Scientist: What is the target?

Colleague: It is an Actinoplanes protein containing an alpha-L-arabinofuranosidase B arabinose-binding domain. The site combines strands and loops with a short helical stretch, and mixes aromatic, polar and charged side chains. All structures and binding changes here are computer predictions, not measurements.

Scientist: The target sequence is: MGTLGMAAVSFLALRGGDPTAEPEFLTGTVPPAPPPAQTVIIEPTASSSPAYSFSPFGNAPTSRVRHRSKPITTSPTPRRSPAVTLTVGSTVALTVADRPGYRVRHRDFLGRVDPIGPSRDDPGRPDSSFTARTGIANSGCVSLESVNYPGYFLRHQNFEIKLQQRDRSDLFAQDATFCPIVIRSGAALTLRSINYPDLFVAEAGDRLFLREDGALALVPRAV

The starting design, a 65-residue minibinder and our first template, is: QLSMSFDEFHERVKPEMSPAEQRAFRRAMLAAMRGDPNPAENAGGSKSLEQLEEIYRAAKRAAAQ

Predicted complex (target, then binder):
Amino acid sequence: MGTLGMAAVSFLALRGGDPTAEPEFLTGTVPPAPPPAQTVIIEPTASSSPAYSFSPFGNAPTSRVRHRSKPITTSPTPRRSPAVTLTVGSTVALTVADRPGYRVRHRDFLGRVDPIGPSRDDPGRPDSSFTARTGIANSGCVSLESVNYPGYFLRHQNFEIKLQQRDRSDLFAQDATFCPIVIRSGAALTLRSINYPDLFVAEAGDRLFLREDGALALVPRAV
Amino acid sequence: QLSMSFDEFHERVKPEMSPAEQRAFRRAMLAAMRGDPNPAENAGGSKSLEQLEEIYRAAKRAAAQ
Repeated sequence: MGTLGMAAVSFLALRGGDPTAEPEFLTGTVPPAPPPAQTVIIEPTASSSPAYSFSPFGNAPTSRVRHRSKPITTSPTPRRSPAVTLTVGSTVALTVADRPGYRVRHRDFLGRVDPIGPSRDDPGRPDSSFTARTGIANSGCVSLESVNYPGYFLRHQNFEIKLQQRDRSDLFAQDATFCPIVIRSGAALTLRSINYPDLFVAEAGDRLFLREDGALALVPRAV
Repeated sequence: QLSMSFDEFHERVKPEMSPAEQRAFRRAMLAAMRGDPNPAENAGGSKSLEQLEEIYRAAKRAAAQ
């Protein structure tokens, strides 16, 4: 039966022109992307995160005089912890700032917040691991790829956060690109939608949505 | 009737909208789909194309005022 072997596989591989995923079955449809994104102007909040070794070593002996010009190293008295970041290439758990043990995860291909226990056998642990990738639609933002579902990303659709396989559409690229915004003086971050820049990832019940208010405060932790 | 995601519809009509109209449309759809943050209320079900078009026209009228 020549049908199955190949056609099925091949044509799946060819759907999207990319042999990796078959995007359009799920979301991409219809209108050809019009011209380039002529989106609204998002005001990318360029709150630069201060890297580290930006200054030479200050040898700030705790306490004395006016040595606190900039956050620096050695034995200084750090005025504050370094700001949380979501570094491209890192694999993280997105923990909820006000509720230790709660993490963003997928379950049934939906974005959720669940308590994740310490047991290595908790199925929520693999479901809550994401690799931060360069934002598919904008290199100043990120896209979050599931570790246990390679090629699947968190994206919004109908104002809900879902886990879906990447496709080649500009719509998917935009829907799966989120811009971290540092809040609470660096202690947490929120995720703003790049293409709906007035909306942020927020929690309702155990599900995740885009909302104008109530943005979920997250603390990424390496895993 | 036929349905599509808000995201797909938004992209289809986006070239006809100013940024203010786009925000008004997103708000109108959020209001139509929004559940209370309470878990029992599910935000956002799919809408038929007819419903999407109706909300779109209402949002455009509102933004024009």

The first trial combines M33Q and A58E. Binder Met33, in helix 2, rests on target Phe159, while Ala58, in helix 3, has no steady contact. Is predicted binding up, down or flat?

Colleague: Far down. No reliable pose emerges, and with both mutations made together, neither can be singled out.

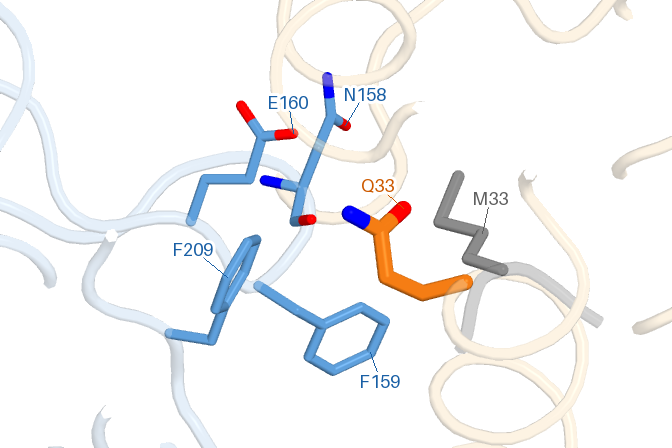
M33Q is overlaid on the template pose near target Asn158, Phe159, Glu160 and Phe209, with the old side chain gray, the new one orange and target residues blue. In every panel, a dashed line is a polar contact in that particular model; some don't hold up in repeat predictions, and the text doesn't count them.

Scientist: With P15T in helix 1 and N42S in a loop, where neither original residue steadily touches the target, is the binder predicted to be less sticky?

Colleague: Yes, much less, and its placement becomes uncertain. The contacts don't explain this, though either residue might help shape the binder's backbone.

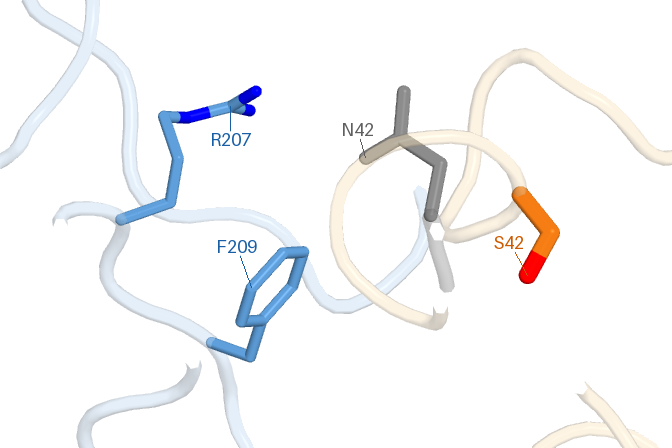
N42S is overlaid on the template pose near target Arg207 and Phe209.

Scientist: Next come R23K in helix 2 and D36E in a loop, again at positions without lasting contacts. Does the pair help or hurt in the model?

Colleague: It helps, and becomes the template. The pose shifts, binder Lys23 lies against target Asp198, and binder Arg26 gains contact with target Phe159. Glu36 makes no steady contact. A positive lysine plausibly suits the nearby aspartate, but the mutations aren't tested separately.

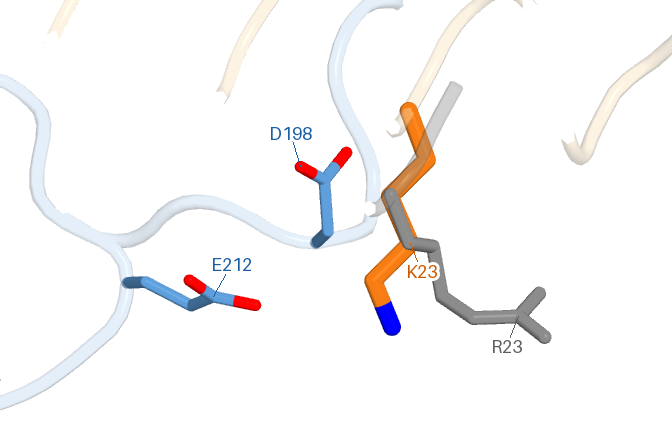
R23K is shown with target Asp198 and Glu212.

Scientist: Binder Glu8, in helix 1, leans on target Leu171. Which way does predicted binding go after E8L?

Colleague: Sharply down. Leu8 only grazes target Leu171 and Glu24. In the shifted pose, binder Asp7 trades its hydrogen bond to target His156 for one to Tyr196 and leaves Asp175, while binder Arg26 loses Phe159. Pairing leucine with leucine sounds attractive, but glutamate may keep this helix better seated.

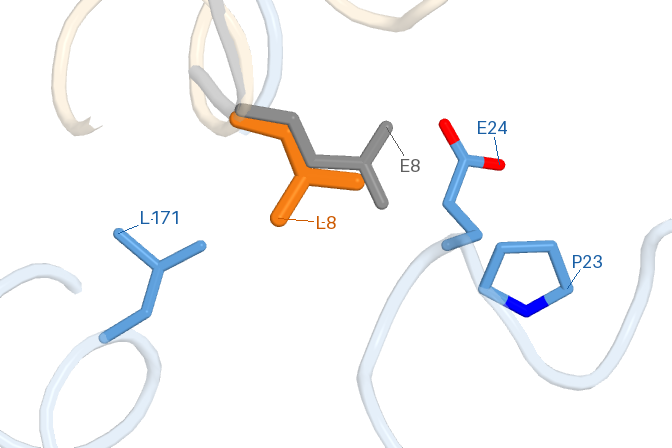
E8L is shown near target Pro23, Glu24 and Leu171, with the template overlaid on the new pose.

Scientist: Binder Arg27, in helix 2, forms a salt bridge with target Glu212. Does R27K make the modelled binder less sticky?

Colleague: No, about equally sticky, so the template keeps arginine. Lys27 touches Glu212 without the salt bridge, and binder Glu8 loses target Leu171 as the pose shifts. Keeping the positive charge may be enough here.

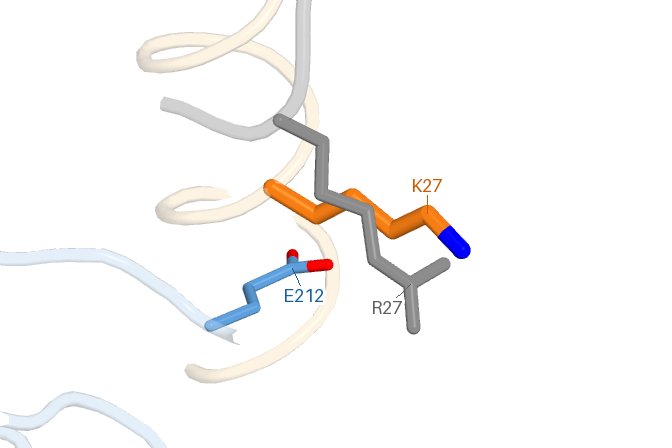
R27K is shown with target Glu212.

Scientist: Back to binder Met33, which sits against target Phe159. Is M33L expected to help or hurt?

Colleague: It hurts badly, leaving no dependable pose. Leucine is hydrophobic too, but it branches closer to the backbone and may not fit where a slender, flexible chain does.

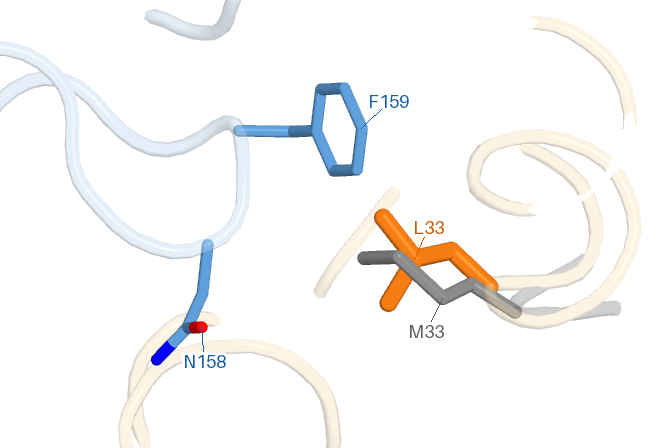
M33L is overlaid on the template pose near target Asn158 and Phe159.

Scientist: Binder Leu30, in helix 2, nestles against target Phe159 and Leu199. After L30Y, is computed binding up, down or flat?

Colleague: Far down, and the model cannot place the binder with confidence. This hydrophobic patch probably lacks room for tyrosine's ring and hydroxyl.

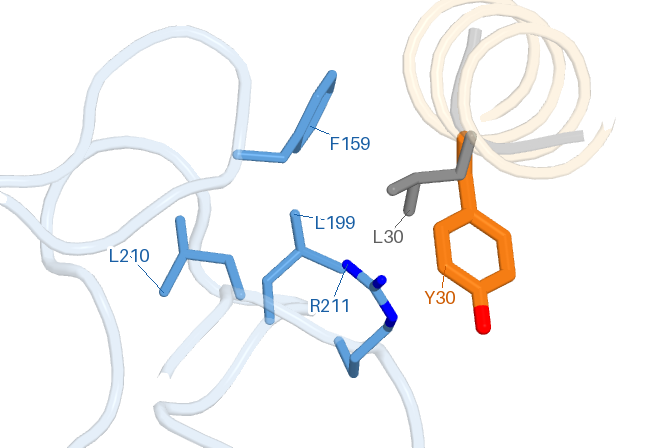
L30Y is overlaid on the template pose near target Phe159, Leu199, Leu210 and Arg211.

Scientist: Now M33Q comes alone, replacing the methionine that touches target Phe159. Does predicted stickiness fall?

Colleague: No, it rises, and this is the new template. Binder Gln33 hydrogen-bonds to the backbone of target Asn158, and the pose adjusts so that binder Phe6 also presses against Asn158. Glutamine has roughly methionine's reach, with a polar tip that apparently suits the exposed backbone. That casts suspicion on A58E in the first trial, although the template has also changed since then.

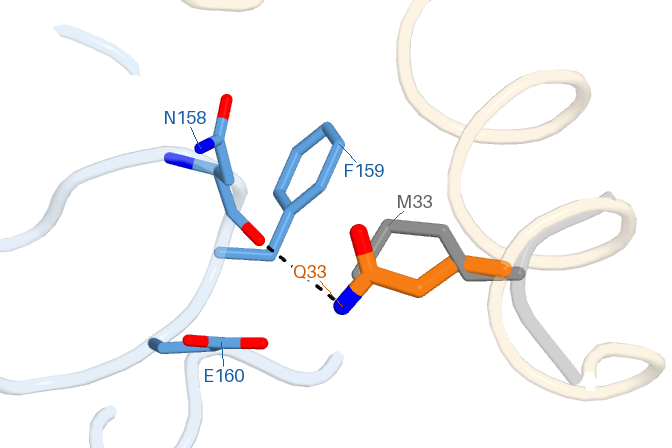
M33Q is shown near target Asn158, Phe159 and Glu160, with the earlier template overlaid on the new pose.

Scientist: The next trial pairs D7Y with Q51L. Binder Asp7, in helix 1, hydrogen-bonds to target His156 and the Asn158 backbone, and touches Gln157, Leu171 and the similarly charged Asp175. Gln51, in helix 3, has no steady partner. Does the prediction say help or hurt?

Colleague: They hurt greatly, and no convincing pose remains. Tyrosine removes the like-charge pairing but probably cannot reproduce aspartate's short-reach hydrogen bonds. Q51L could also contribute.

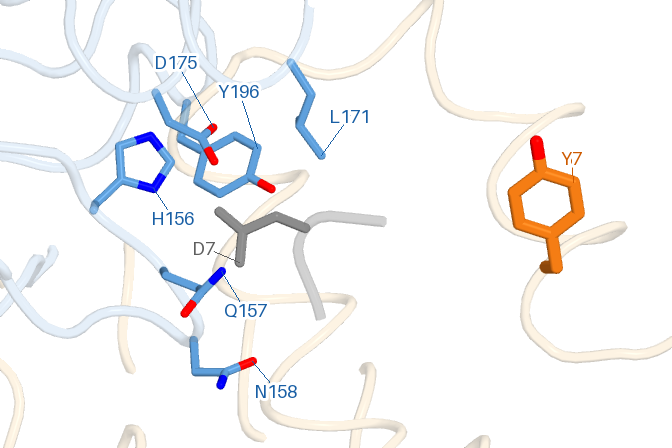
D7Y is overlaid on the template pose near target His156, Gln157, Asn158, Leu171, Asp175 and Tyr196.

Scientist: E8Y replaces the binder glutamate lying against target Leu171. Where does predicted binding go?

Colleague: Steeply down, with no settled pose. Leucine and tyrosine both fare poorly here, which suggests that glutamate's charge or flexibility matters more than added hydrophobic surface.

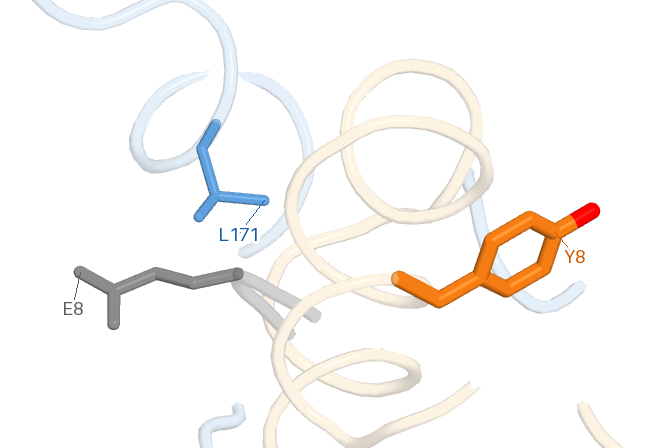
E8Y is overlaid on the template pose near target Leu171.

Scientist: With L30P, at the binder leucine touching target Phe159 and Leu199, should we expect a less sticky binder?

Colleague: Yes, far less in the model, which finds no trustworthy pose. Proline likely disturbs helix 2 as well as giving up leucine's fit against that patch.

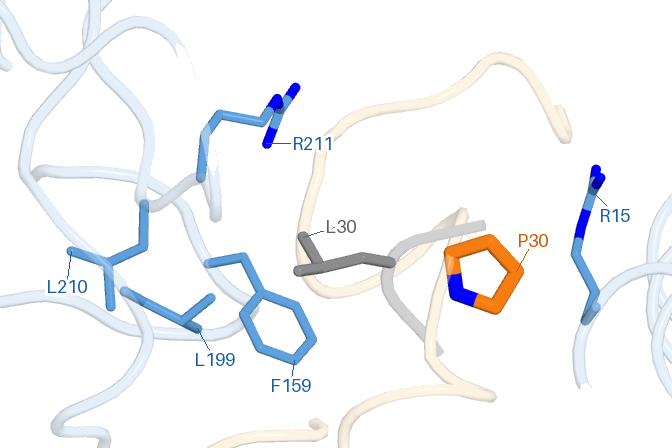
L30P is overlaid on the template pose near target Arg15, Phe159, Leu199, Leu210 and Arg211.

Scientist: Binder Glu54, in helix 3, has no regular contact with the target. Does E54H help or hurt predicted binding?

Colleague: It hurts a great deal. The binder adopts a different pose, yet His54 has no steady target contact either, so the contacts offer no explanation.

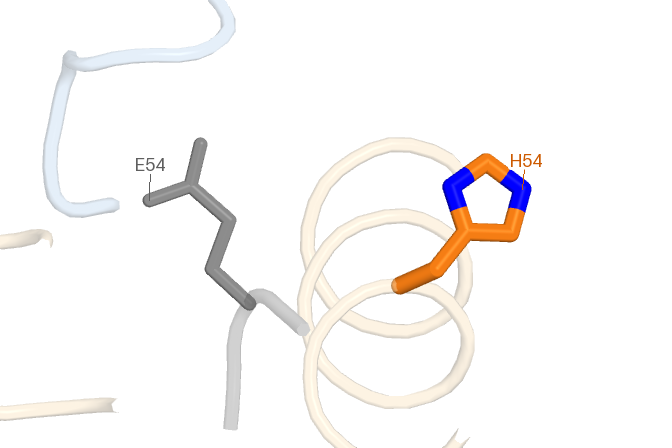
E54H is shown with the template overlaid on the new pose and no target residue close enough to draw.

Scientist: F6I and D7L come together in helix 1. Binder Phe6 touches target Asn158, Phe159 and Tyr196, and its backbone hydrogen-bonds to Asn158. Asp7 bonds to target His156 and the Asn158 backbone. Is modelled binding up, down or flat?

Colleague: Far down, without a credible pose. The pair removes both an aromatic ring and a hydrogen-bonding carboxylate, and either loss could be responsible.

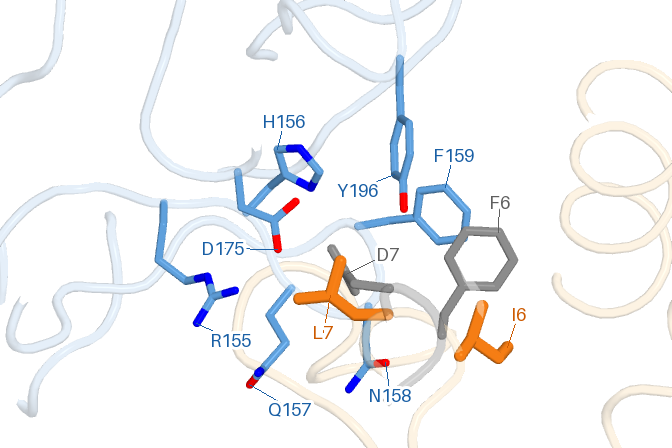
F6I and D7L are overlaid on the template pose near target Arg155, His156, Gln157, Asn158, Phe159, Asp175 and Tyr196.

Scientist: F6L changes only that phenylalanine, beside target Asn158, Phe159 and Tyr196. Is the binder predicted to lose stickiness?

Colleague: Yes, a lot, and again its placement is uncertain. Leucine could still offer the backbone hydrogen bond, so the likely loss is the broad ring lying against the target's aromatic side chains.

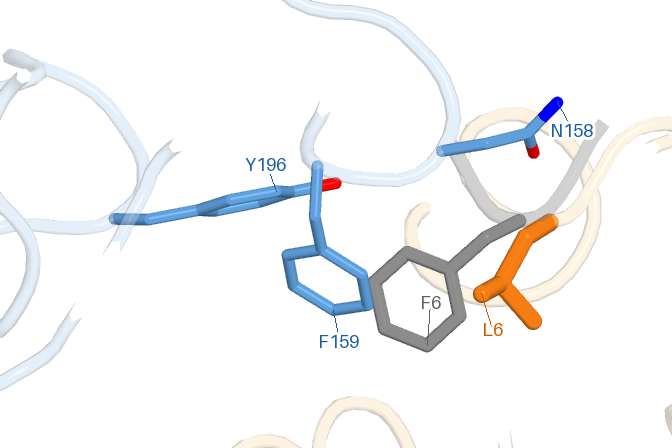
F6L is overlaid on the template pose near target Asn158, Phe159 and Tyr196.

Scientist: Binder Ser46, in a loop, just brushes target Asn158. Does S46N help or hurt in the prediction?

Colleague: It helps, and is carried forward. Asn46 hydrogen-bonds to target Asn158, probably because its longer amide side chain spans a gap that serine cannot. The pose shifts, and binder Phe6 stops pressing against Asn158 but keeps its backbone bond.

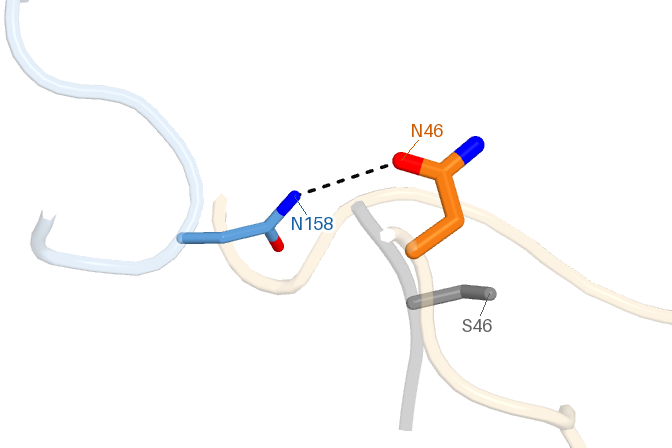
S46N is shown with target Asn158.

Scientist: Which design is best overall?

Colleague: The one carrying R23K, M33Q, D36E and S46N, which is predicted to bind far better than the start, with a confidently modelled interface. Its sequence is: QLSMSFDEFHERVKPEMSPAEQKAFRRAMLAAQRGEPNPAENAGGNKSLEQLEEIYRAAKRAAAQ

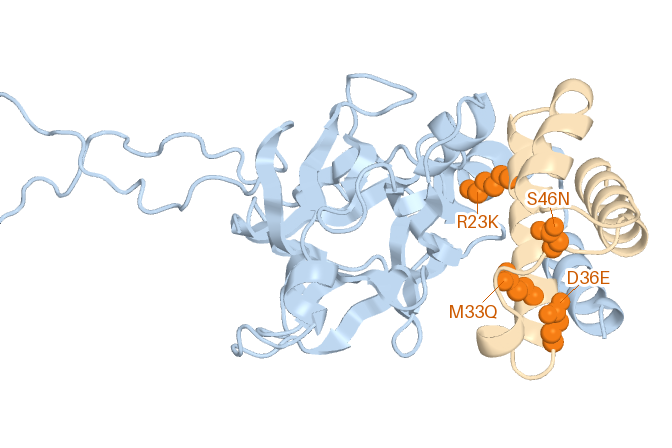
The final complex has the target in pale blue and the binder in pale orange, with side chains that differ from the start as orange spheres.

Scientist: So what does this target want from a binder?

Colleague: The predictions favor hydrophobic packing around target Phe159, with the binder's aromatic Phe6 also reaching Tyr196, Leu30 also reaching Leu199, and Met29 alongside. They favor hydrogen-bond partners for target Asn158: a short carboxylate at binder position 7, which also bonds to His156, and amides at 33 and 46. The backbone of binder Gly44 and Gly45 bonds to Asn158 too.

Positive side chains at binder positions 23, 26 and 27 appear to suit target Asp198 and Glu212, with arginine or lysine acceptable at 27. Glutamate is preferred at 8, beside target Leu171.

The predictions argue against losing the ring at 6, placing leucine or tyrosine at 8, tyrosine or proline at 30, or leucine at 33. Hydrophobic replacements at 7 also look risky, though they appear only alongside other mutations. Even positions without target contacts, such as 54, cannot be assumed free to change.